The target, a bacterial transcriptional regulator, poses a mixed chemical problem. At this site, helix and strand place nonpolar side chains among acidic and basic ones and exposed backbone groups, so an antibody Fv must cover the greasy patches while satisfying the polar atoms it takes out of water.

Target sequence: MVLTFPIPYSRSSMTTQFVTLEINLQESPAQLLQAIETGLRLSGEPLRWAITDVDLSRQKAIVEAIVIS

Starting Fv: VH: QVQLVESGGGVVQPGRSLRLSCAASGFTFSRFNMHWVRQAPGKGLEWVALIYRRGSSKYYSDSVKGRFTISRDNSKNTLYLQLKSLRPDDTAVYYCVGIRRQNPENFKNHWGQGTLVTVSS VL: DIQMTQSPSSLSASIGDRVTITCRASRHIFDFLNWYQHKPGRAPKLLIYEADRLQAGVPSRFSGSGSGTDFTFTISSLQPEDFATYYCQQHGLYGLAFGGGTKVDIK

In silico complex, binder last:
Amino acid sequence: MVLTFPIPYSRSSMTTQFVTLEINLQESPAQLLQAIETGLRLSGEPLRWAITDVDLSRQKAIVEAIVIS
Amino acid sequence: QVQLVESGGGVVQPGRSLRLSCAASGFTFSRFNMHWVRQAPGKGLEWVALIYRRGSSKYYSDSVKGRFTISRDNSKNTLYLQLKSLRPDDTAVYYCVGIRRQNPENFKNHWGQGTLVTVSS
Amino acid sequence: DIQMTQSPSSLSASIGDRVTITCRASRHIFDFLNWYQHKPGRAPKLLIYEADRLQAGVPSRFSGSGSGTDFTFTISSLQPEDFATYYCQQHGLYGLAFGGGTKVDIK
Repeated sequence: MVLTFPIPYSRSSMTTQFVTLEINLQESPAQLLQAIETGLRLSGEPLRWAITDVDLSRQKAIVEAIVIS
Repeated sequence: QVQLVESGGGVVQPGRSLRLSCAASGFTFSRFNMHWVRQAPGKGLEWVALIYRRGSSKYYSDSVKGRFTISRDNSKNTLYLQLKSLRPDDTAVYYCVGIRRQNPENFKNHWGQGTLVTVSS
Repeated sequence: DIQMTQSPSSLSASIGDRVTITCRASRHIFDFLNWYQHKPGRAPKLLIYEADRLQAGVPSRFSGSGSGTDFTFTISSLQPEDFATYYCQQHGLYGLAFGGGTKVDIK
């Protein structure tokens, strides 16, 4: 699943970084999306991300992302 | 060997300015998001500011917005904090903190030893 | 800013005791909470990240739990080197917000 986020406007050049997160599964899709976005902002502003795997034994979603930092 | 070394602290009068520096070595500084965190005497830790690894965004606590400016020079492996309009309650040890989270198993968290800023008349 | 309310502010305990410290966030922070140990004259040391993940090299007697707004930090059997001040700290969207700290003293 690929979600589109507003790209931050900047007068300087953008740089990107690949990150991988594990996010606790949430009770609703909206909470899961919010958790993913919040987790990514430790590294940078989210540009694109996808849930690439789910580890049900640990209740984690595996997220691969590109952030602007 | 990872090292963050803060400098530029000292005793100043209220209303004056200081510039703090943090020299980094032993790791790839340009891959880390950088923070300033302070601790007033007898108080807890207080976050001050954040700058992303390439300087794309900067964030400040409400207590310092408009008075402090965070910046970095990746070519010199150095983080800066410009402190303006200093108040007695800005008296604290200021720590430089590097954070990198690239994947679930690789959470990097580096702290300096701190530099003391004392604001008194 | 997010307010982090940590309790107790201090406690006294004996070697071997189980120590429990709590932290509450003023709004939902999922599991984006860290625990630090801080000794005077030294830099803070990260013990637990993302609520329950043990940092490499940290003894297993330290643990964390919680999600959302209520978080708990536990030392299962207090050792002499564990006398310190402990801080919770949120990370992510709103920068780093620290709790007020819990000083753990020897009884």

All structures and changes in binding described here are computational predictions, not observations. Numbering runs sequentially along each chain, and antibody residues are marked heavy or light. The starting Fv serves as the current lead until a candidate improves on it.

The first candidate changes heavy tyrosine 52 to glutamate, arginine 54 to glycine and isoleucine 99 to valine. Heavy Tyr52 hydrogen-bonds to the target's Arg41 backbone and lies against Gly44, Glu45 and Ser69. Heavy Arg54 meets target Thr15 and Ser69, and heavy Ile99 touches target Leu42. The result is a large predicted loss, with no reliable model of the complex. A carboxylate near target Glu45 may be repelled, though all three substitutions also remove packing surface.

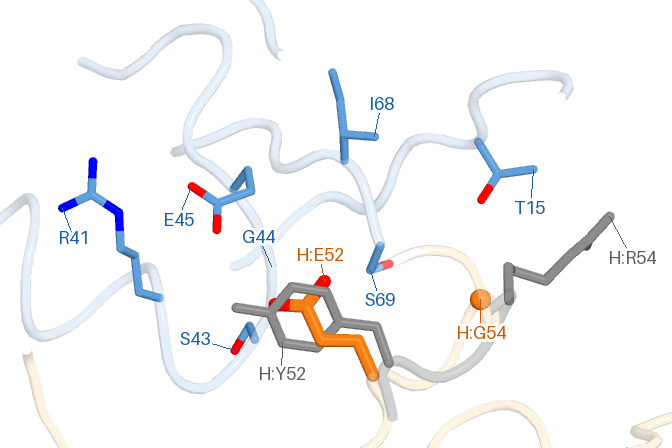
Heavy tyrosine 52 to glutamate and arginine 54 to glycine, with old side chains gray, new ones orange and target residues, including Thr15, Glu45 and Ser69, blue. In every panel, a dashed line is a polar contact in that particular model; the text follows the consensus of the predictions, so the two can differ.

The next candidate combines heavy serine 56 to arginine with light arginine 53 to glutamate and glycine 92 to valine. Heavy Ser56 hydrogen-bonds to the target's Ser69 backbone, light Arg53 forms a salt bridge with target Glu22 near Arg58, and light Gly92 grazes target Thr38. A large loss is predicted, and the binding geometry is uncertain. Reversing the charge opposite Glu22 plausibly costs more than easing repulsion from Arg58 returns.

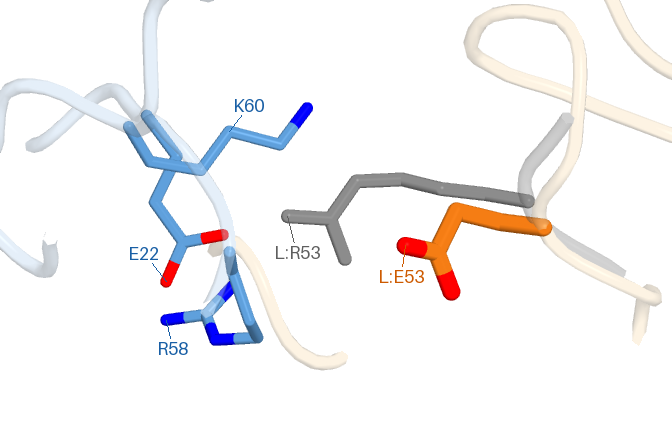
Light arginine 53 to glutamate, with target Glu22, Arg58 and Lys60.

Heavy arginine 101 to lysine comes with light phenylalanine 32 to tryptophan. Heavy Arg101 rests on target Leu21 and Leu42 and bonds through its backbone to Ser43, while light Phe32 covers target Ile23, Ala35, Thr38 and Gly39. The pair gives a large predicted loss. No dependable structure emerges, but since charge and aromatic character are preserved, shape probably matters at one or both positions.

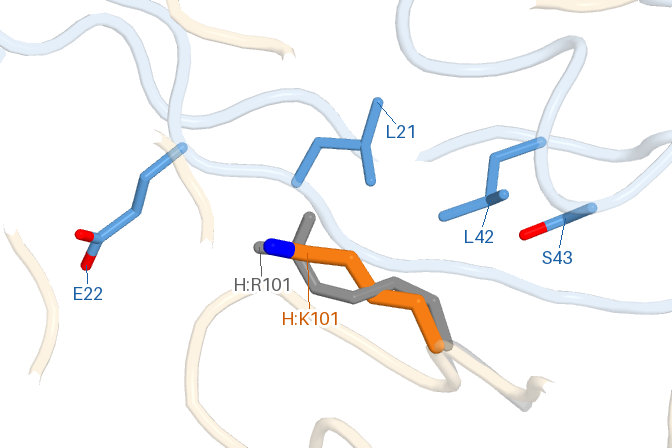
Heavy arginine 101 to lysine, with target Leu21, Leu42 and Ser43.

Another candidate changes heavy serine 56 to glutamine, beside target Ser69, and light phenylalanine 30 to alanine, where the ring contacts target Gln26, Gln34 and Ala35. The predicted loss is large, and the new contacts cannot be assigned. Glutamine may crowd the target's chain end, or alanine may give up packing without offering anything in exchange.

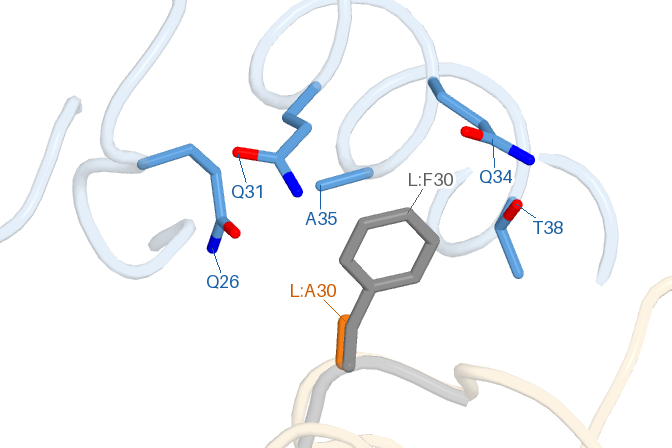
Light phenylalanine 30 to alanine, with target Gln26, Gln34 and Ala35.

Light phenylalanine 30 to leucine replaces the same ring, together with heavy glutamine 102 to histidine, whose backbone pairs with that of target Thr20. This brings a large predicted loss. A backbone hydrogen bond need not depend on the side chain, and without a trustworthy complex the cause remains open.

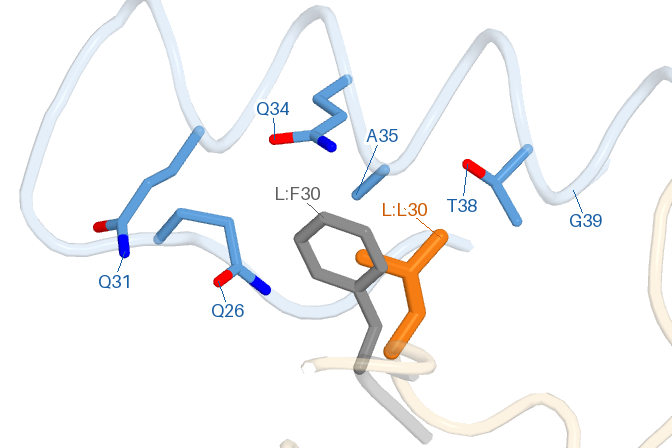
Light phenylalanine 30 to leucine, with target Gln26, Gln34, Ala35 and Thr38.

Heavy arginine 53 to proline accompanies light phenylalanine 30 to tyrosine and phenylalanine 32 to aspartate. Heavy Arg53 hydrogen-bonds with target Thr16, Gln17 and Ser69, and both light-chain rings lie against the target helix around Ala35. The outcome is a predicted loss, with no settled placement of the Fv. Proline lacks arginine's hydrogen-bond donors and aspartate brings charge to a largely nonpolar patch, so either could contribute.

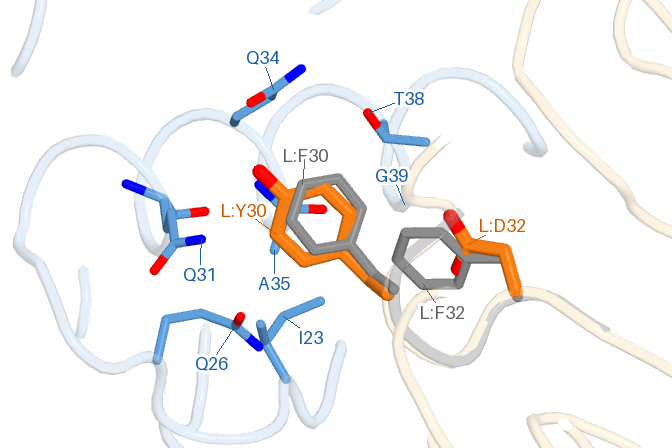
Light phenylalanine 30 to tyrosine and phenylalanine 32 to aspartate, with target Ile23, Gln26, Ala35 and Gly39.

Within CDR-H2, a candidate changes heavy tyrosine 52 to asparagine, arginine 54 to tyrosine and tyrosine 59 to valine. The original residues at the first two positions contact target Ser69, and heavy Tyr59 hydrogen-bonds to target Glu45. A large predicted loss follows. The geometry is unresolved, but removing both tyrosines around Glu45 likely sacrifices packing and polar contact together.

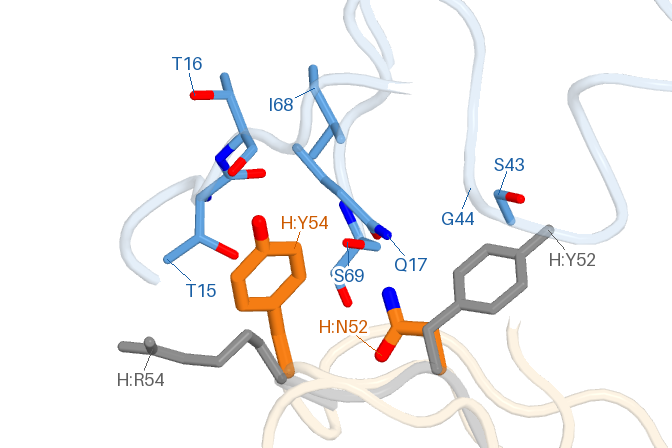
Heavy tyrosine 52 to asparagine and arginine 54 to tyrosine, with target Thr15, Gly44 and Ser69.

Heavy phenylalanine 107 to tyrosine is tested with light aspartate 31 to asparagine and tyrosine 94 to proline. Heavy Phe107 brushes target Leu42, light Asp31 rests on target Asn24, and light Tyr94 has no persistent target contact. The predicted gain is large, and this candidate becomes the current lead, carrying all three substitutions forward. Light Asn31 stays on Asn24, while the other new residues make no consistent contact. Elsewhere, light Asp52 gains a salt bridge with target Lys60, heavy Tyr52 touches target Ser43 and hydrogen-bonds to Glu45, and heavy Arg101 leaves target Leu42. The benefit may be indirect, through removal of a charge near target Glu22 or a stiffer CDR-L3, and no single substitution can be credited.

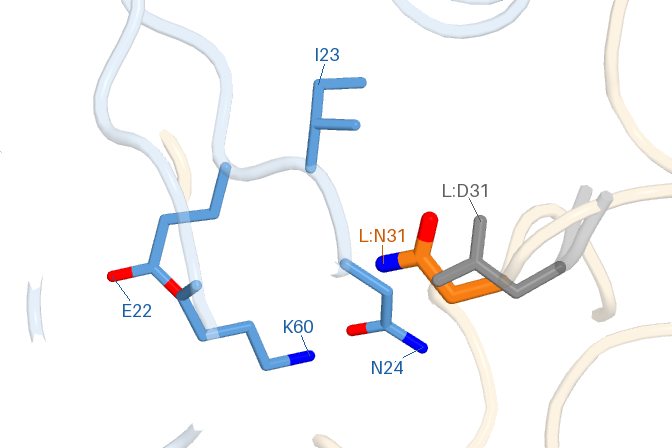
Light aspartate 31 to asparagine, with target Glu22, Asn24 and Lys60.

The following candidate changes heavy phenylalanine 32 to tyrosine, arginine 54 to serine and lysine 58 to alanine. Of these, only heavy Arg54 regularly touches the target, at Thr15 and Ser69. The combination yields a predicted loss. Heavy Ser54 keeps both partners, trading packing on Ser69 for a hydrogen bond to its backbone, and the other two positions stay out of contact. Heavy Tyr52 leaves target Ser43, while heavy Arg101 and Tyr107 reach target Leu42. These mixed changes do not clearly explain the result.

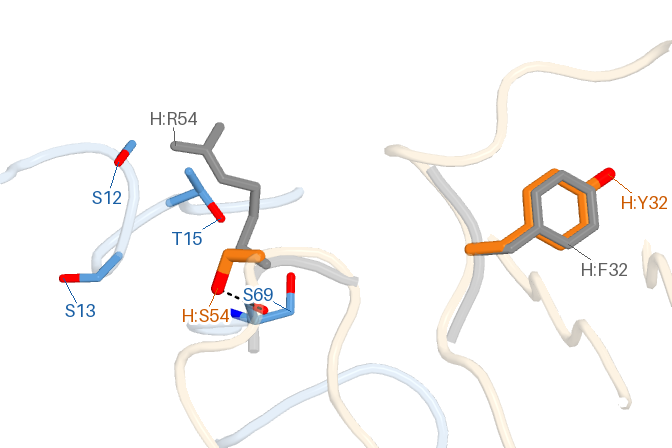
Heavy arginine 54 to serine and phenylalanine 32 to tyrosine, with target Ser12, Ser13, Thr15 and Ser69.

Heavy glycine 55 to arginine is paired with light phenylalanine 32 to asparagine. The glycine just reaches target Ser69, and the ring spans target Ile23 and the neighbouring helix. The model predicts a large loss and cannot place the Fv reliably. A small amide probably covers that patch poorly, and arginine may strain a turn suited to glycine.

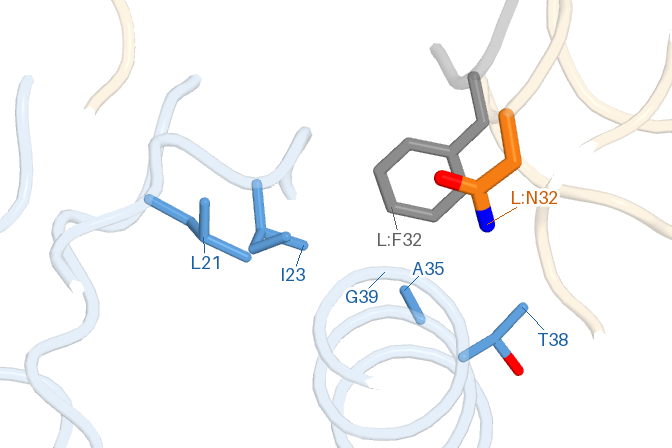
Light phenylalanine 32 to asparagine, with target Ile23, Ala35, Thr38 and Gly39.

Next come heavy glutamine 102 to leucine, at the backbone pairing with target Thr20, and light phenylalanine 30 to threonine, at the contact with target Gln26, Gln34 and Ala35. They produce a predicted gain, and both enter the current lead. Heavy Leu102 keeps the backbone bond and adds packing against target Gln17. Light Thr30 touches target Ile23 and Ala35 and hydrogen-bonds to the Asn24 backbone. Neighbours adjust: heavy Arg101 gains packing on target Leu21 and Leu42 and light His28 meets target Gln26, while some contacts lapse, including light Phe32 on target Ala35. Threonine's methyl and hydroxyl may suit this mixed surface, although leucine could equally account for the gain.

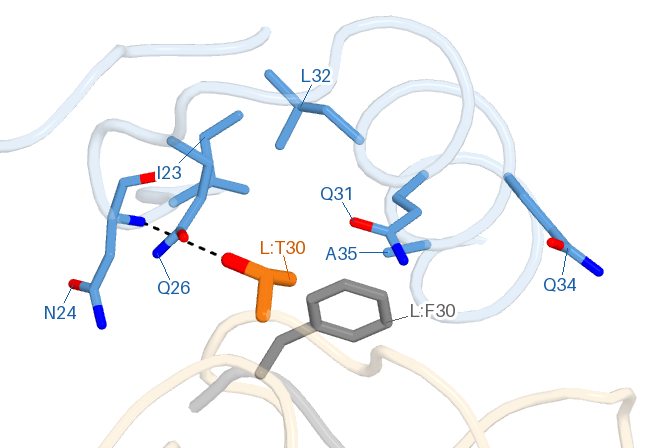
Light phenylalanine 30 to threonine, with target Ile23, Asn24, Gln26 and Ala35.

Heavy histidine 35 to aspartate and asparagine 103 to histidine alter residues that only skim target Leu42 and Thr20, respectively. The candidate shows a large predicted loss. Heavy His103 settles against Thr20, but heavy Asp35 makes no lasting contact, and heavy Arg101 loses both target Leu42 and a hydrogen bond to the Gly39 backbone. The new carboxylate may be poorly tolerated near that leucine, or may draw the arginine away.

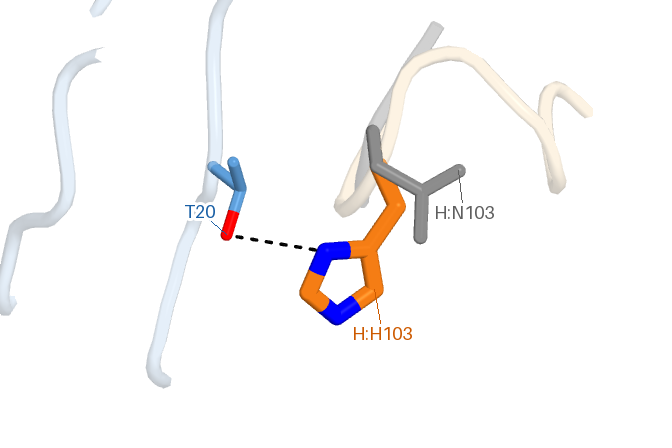
Heavy asparagine 103 to histidine, with target Thr20.

A further candidate changes heavy asparagine 33 to aspartate and tyrosine 52 to asparagine. Heavy Asn33 hydrogen-bonds to the target backbone at Leu42 and Ser43, and heavy Tyr52 to the target's Arg41 backbone and Glu45. The prediction is a large loss, without a credible bound structure. Aspartate cannot donate side-chain hydrogen bonds to carbonyls at the helix end, which may compound removal of the ring.

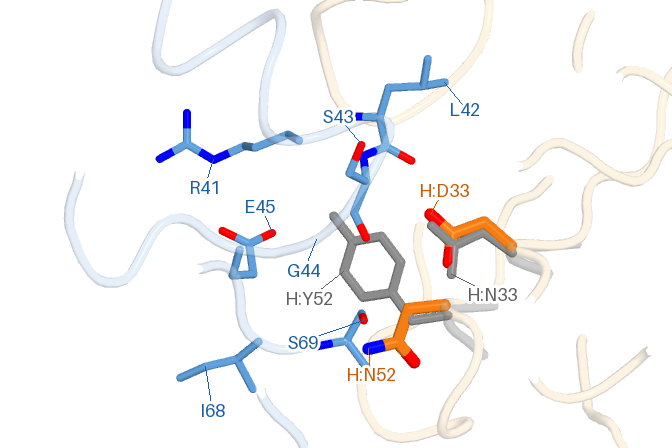
Heavy tyrosine 52 to asparagine and asparagine 33 to aspartate, with target Arg41, Leu42, Ser43 and Glu45.

Heavy asparagine 33 to leucine, heavy isoleucine 99 to methionine and light histidine 91 to leucine all replace residues that contact target Leu42. Together they give a large predicted loss. Both new leucines touch Leu42, but the hydrogen bonds from heavy position 33 vanish, and heavy Met99 makes only glancing contact. Heavy Tyr52 and Arg53 also lose hydrogen bonds to target Glu45 and Ser69, respectively. Nonpolar contact appears to be a poor exchange for this polar network.

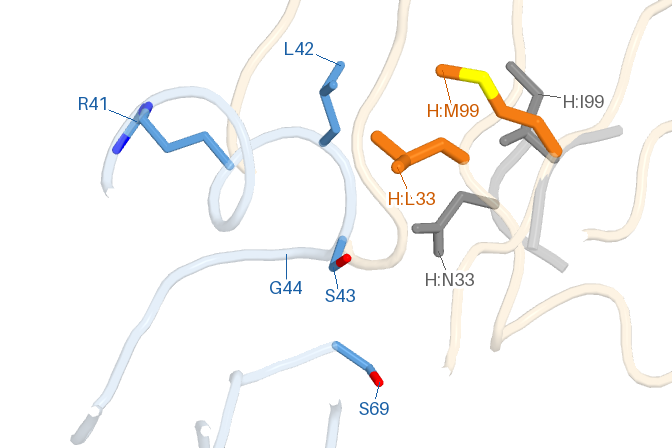
Heavy asparagine 33 to leucine and isoleucine 99 to methionine, with target Arg41, Leu42 and Ser43.

Heavy leucine 102 to arginine is combined with light histidine 91 to valine, replacing side chains that lie on target Gln17 and Leu42, respectively. A large predicted loss results. Light Val91 still touches Leu42, and heavy Arg102 keeps the backbone bond to target Thr20 but loses Gln17. Heavy Arg101 also gives up its backbone bond to target Ser43, and light His28 leaves target Gln26 and Gln31, suggesting a wider shift in how the loops sit.

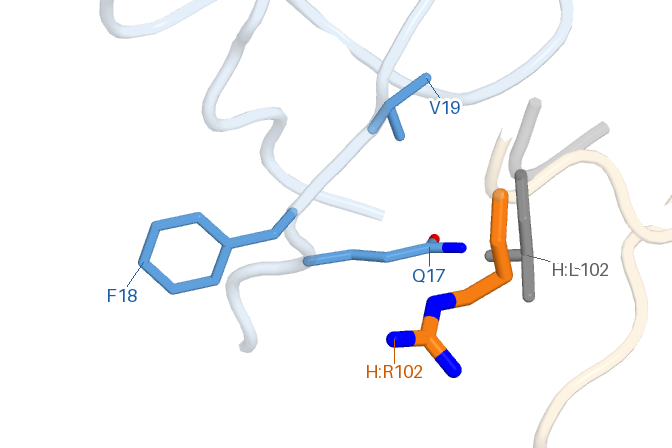
Heavy leucine 102 to arginine, with target Gln17, Phe18 and Val19.

The best design overall carries heavy Leu102 and Tyr107 with light Thr30, Asn31 and Pro94. It shows a large predicted gain over the start, and its interface is modelled with moderate confidence.

Final Fv: VH: QVQLVESGGGVVQPGRSLRLSCAASGFTFSRFNMHWVRQAPGKGLEWVALIYRRGSSKYYSDSVKGRFTISRDNSKNTLYLQLKSLRPDDTAVYYCVGIRRLNPENYKNHWGQGTLVTVSS VL: DIQMTQSPSSLSASIGDRVTITCRASRHITNFLNWYQHKPGRAPKLLIYEADRLQAGVPSRFSGSGSGTDFTFTISSLQPEDFATYYCQQHGLPGLAFGGGTKVDIK

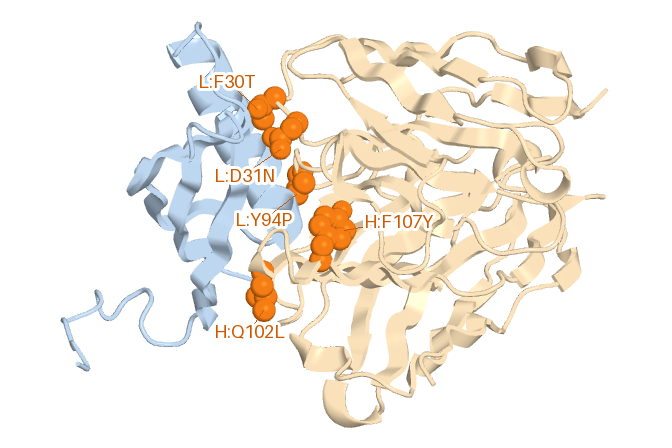
The whole final complex, with the target pale blue, the Fv pale orange and side chains that differ from the start as orange spheres.

The predictions favor a binder that surrounds target Leu42 while satisfying the backbone beside it. Heavy Ile99, Arg101 and Tyr107 and light His91 supply the packing, and heavy Asn33, Tyr52 and Arg101 supply the hydrogen bonds. Around this core, they favor tyrosines at heavy 52 and 59 for target Glu45, arginines at heavy 53 and 54 around target Ser69, and phenylalanine at light 32 over target Ile23 and Gly39. Light Arg53 and Asp52 complement the charges of target Glu22 and Lys60.

The predicted gains come with compact, neutral polar residues at light 30 and 31 near target Asn24 and leucine at heavy 102 against target Gln17, alongside heavy Tyr107 and light Pro94. The predictions disfavor new acidic residues near target Glu22, Leu42 or Glu45, replacement of the rings at heavy 52 and light 32, and trading hydrogen bonds to the target backbone for nonpolar bulk. Because every candidate combines substitutions, each of these positional preferences remains an inference.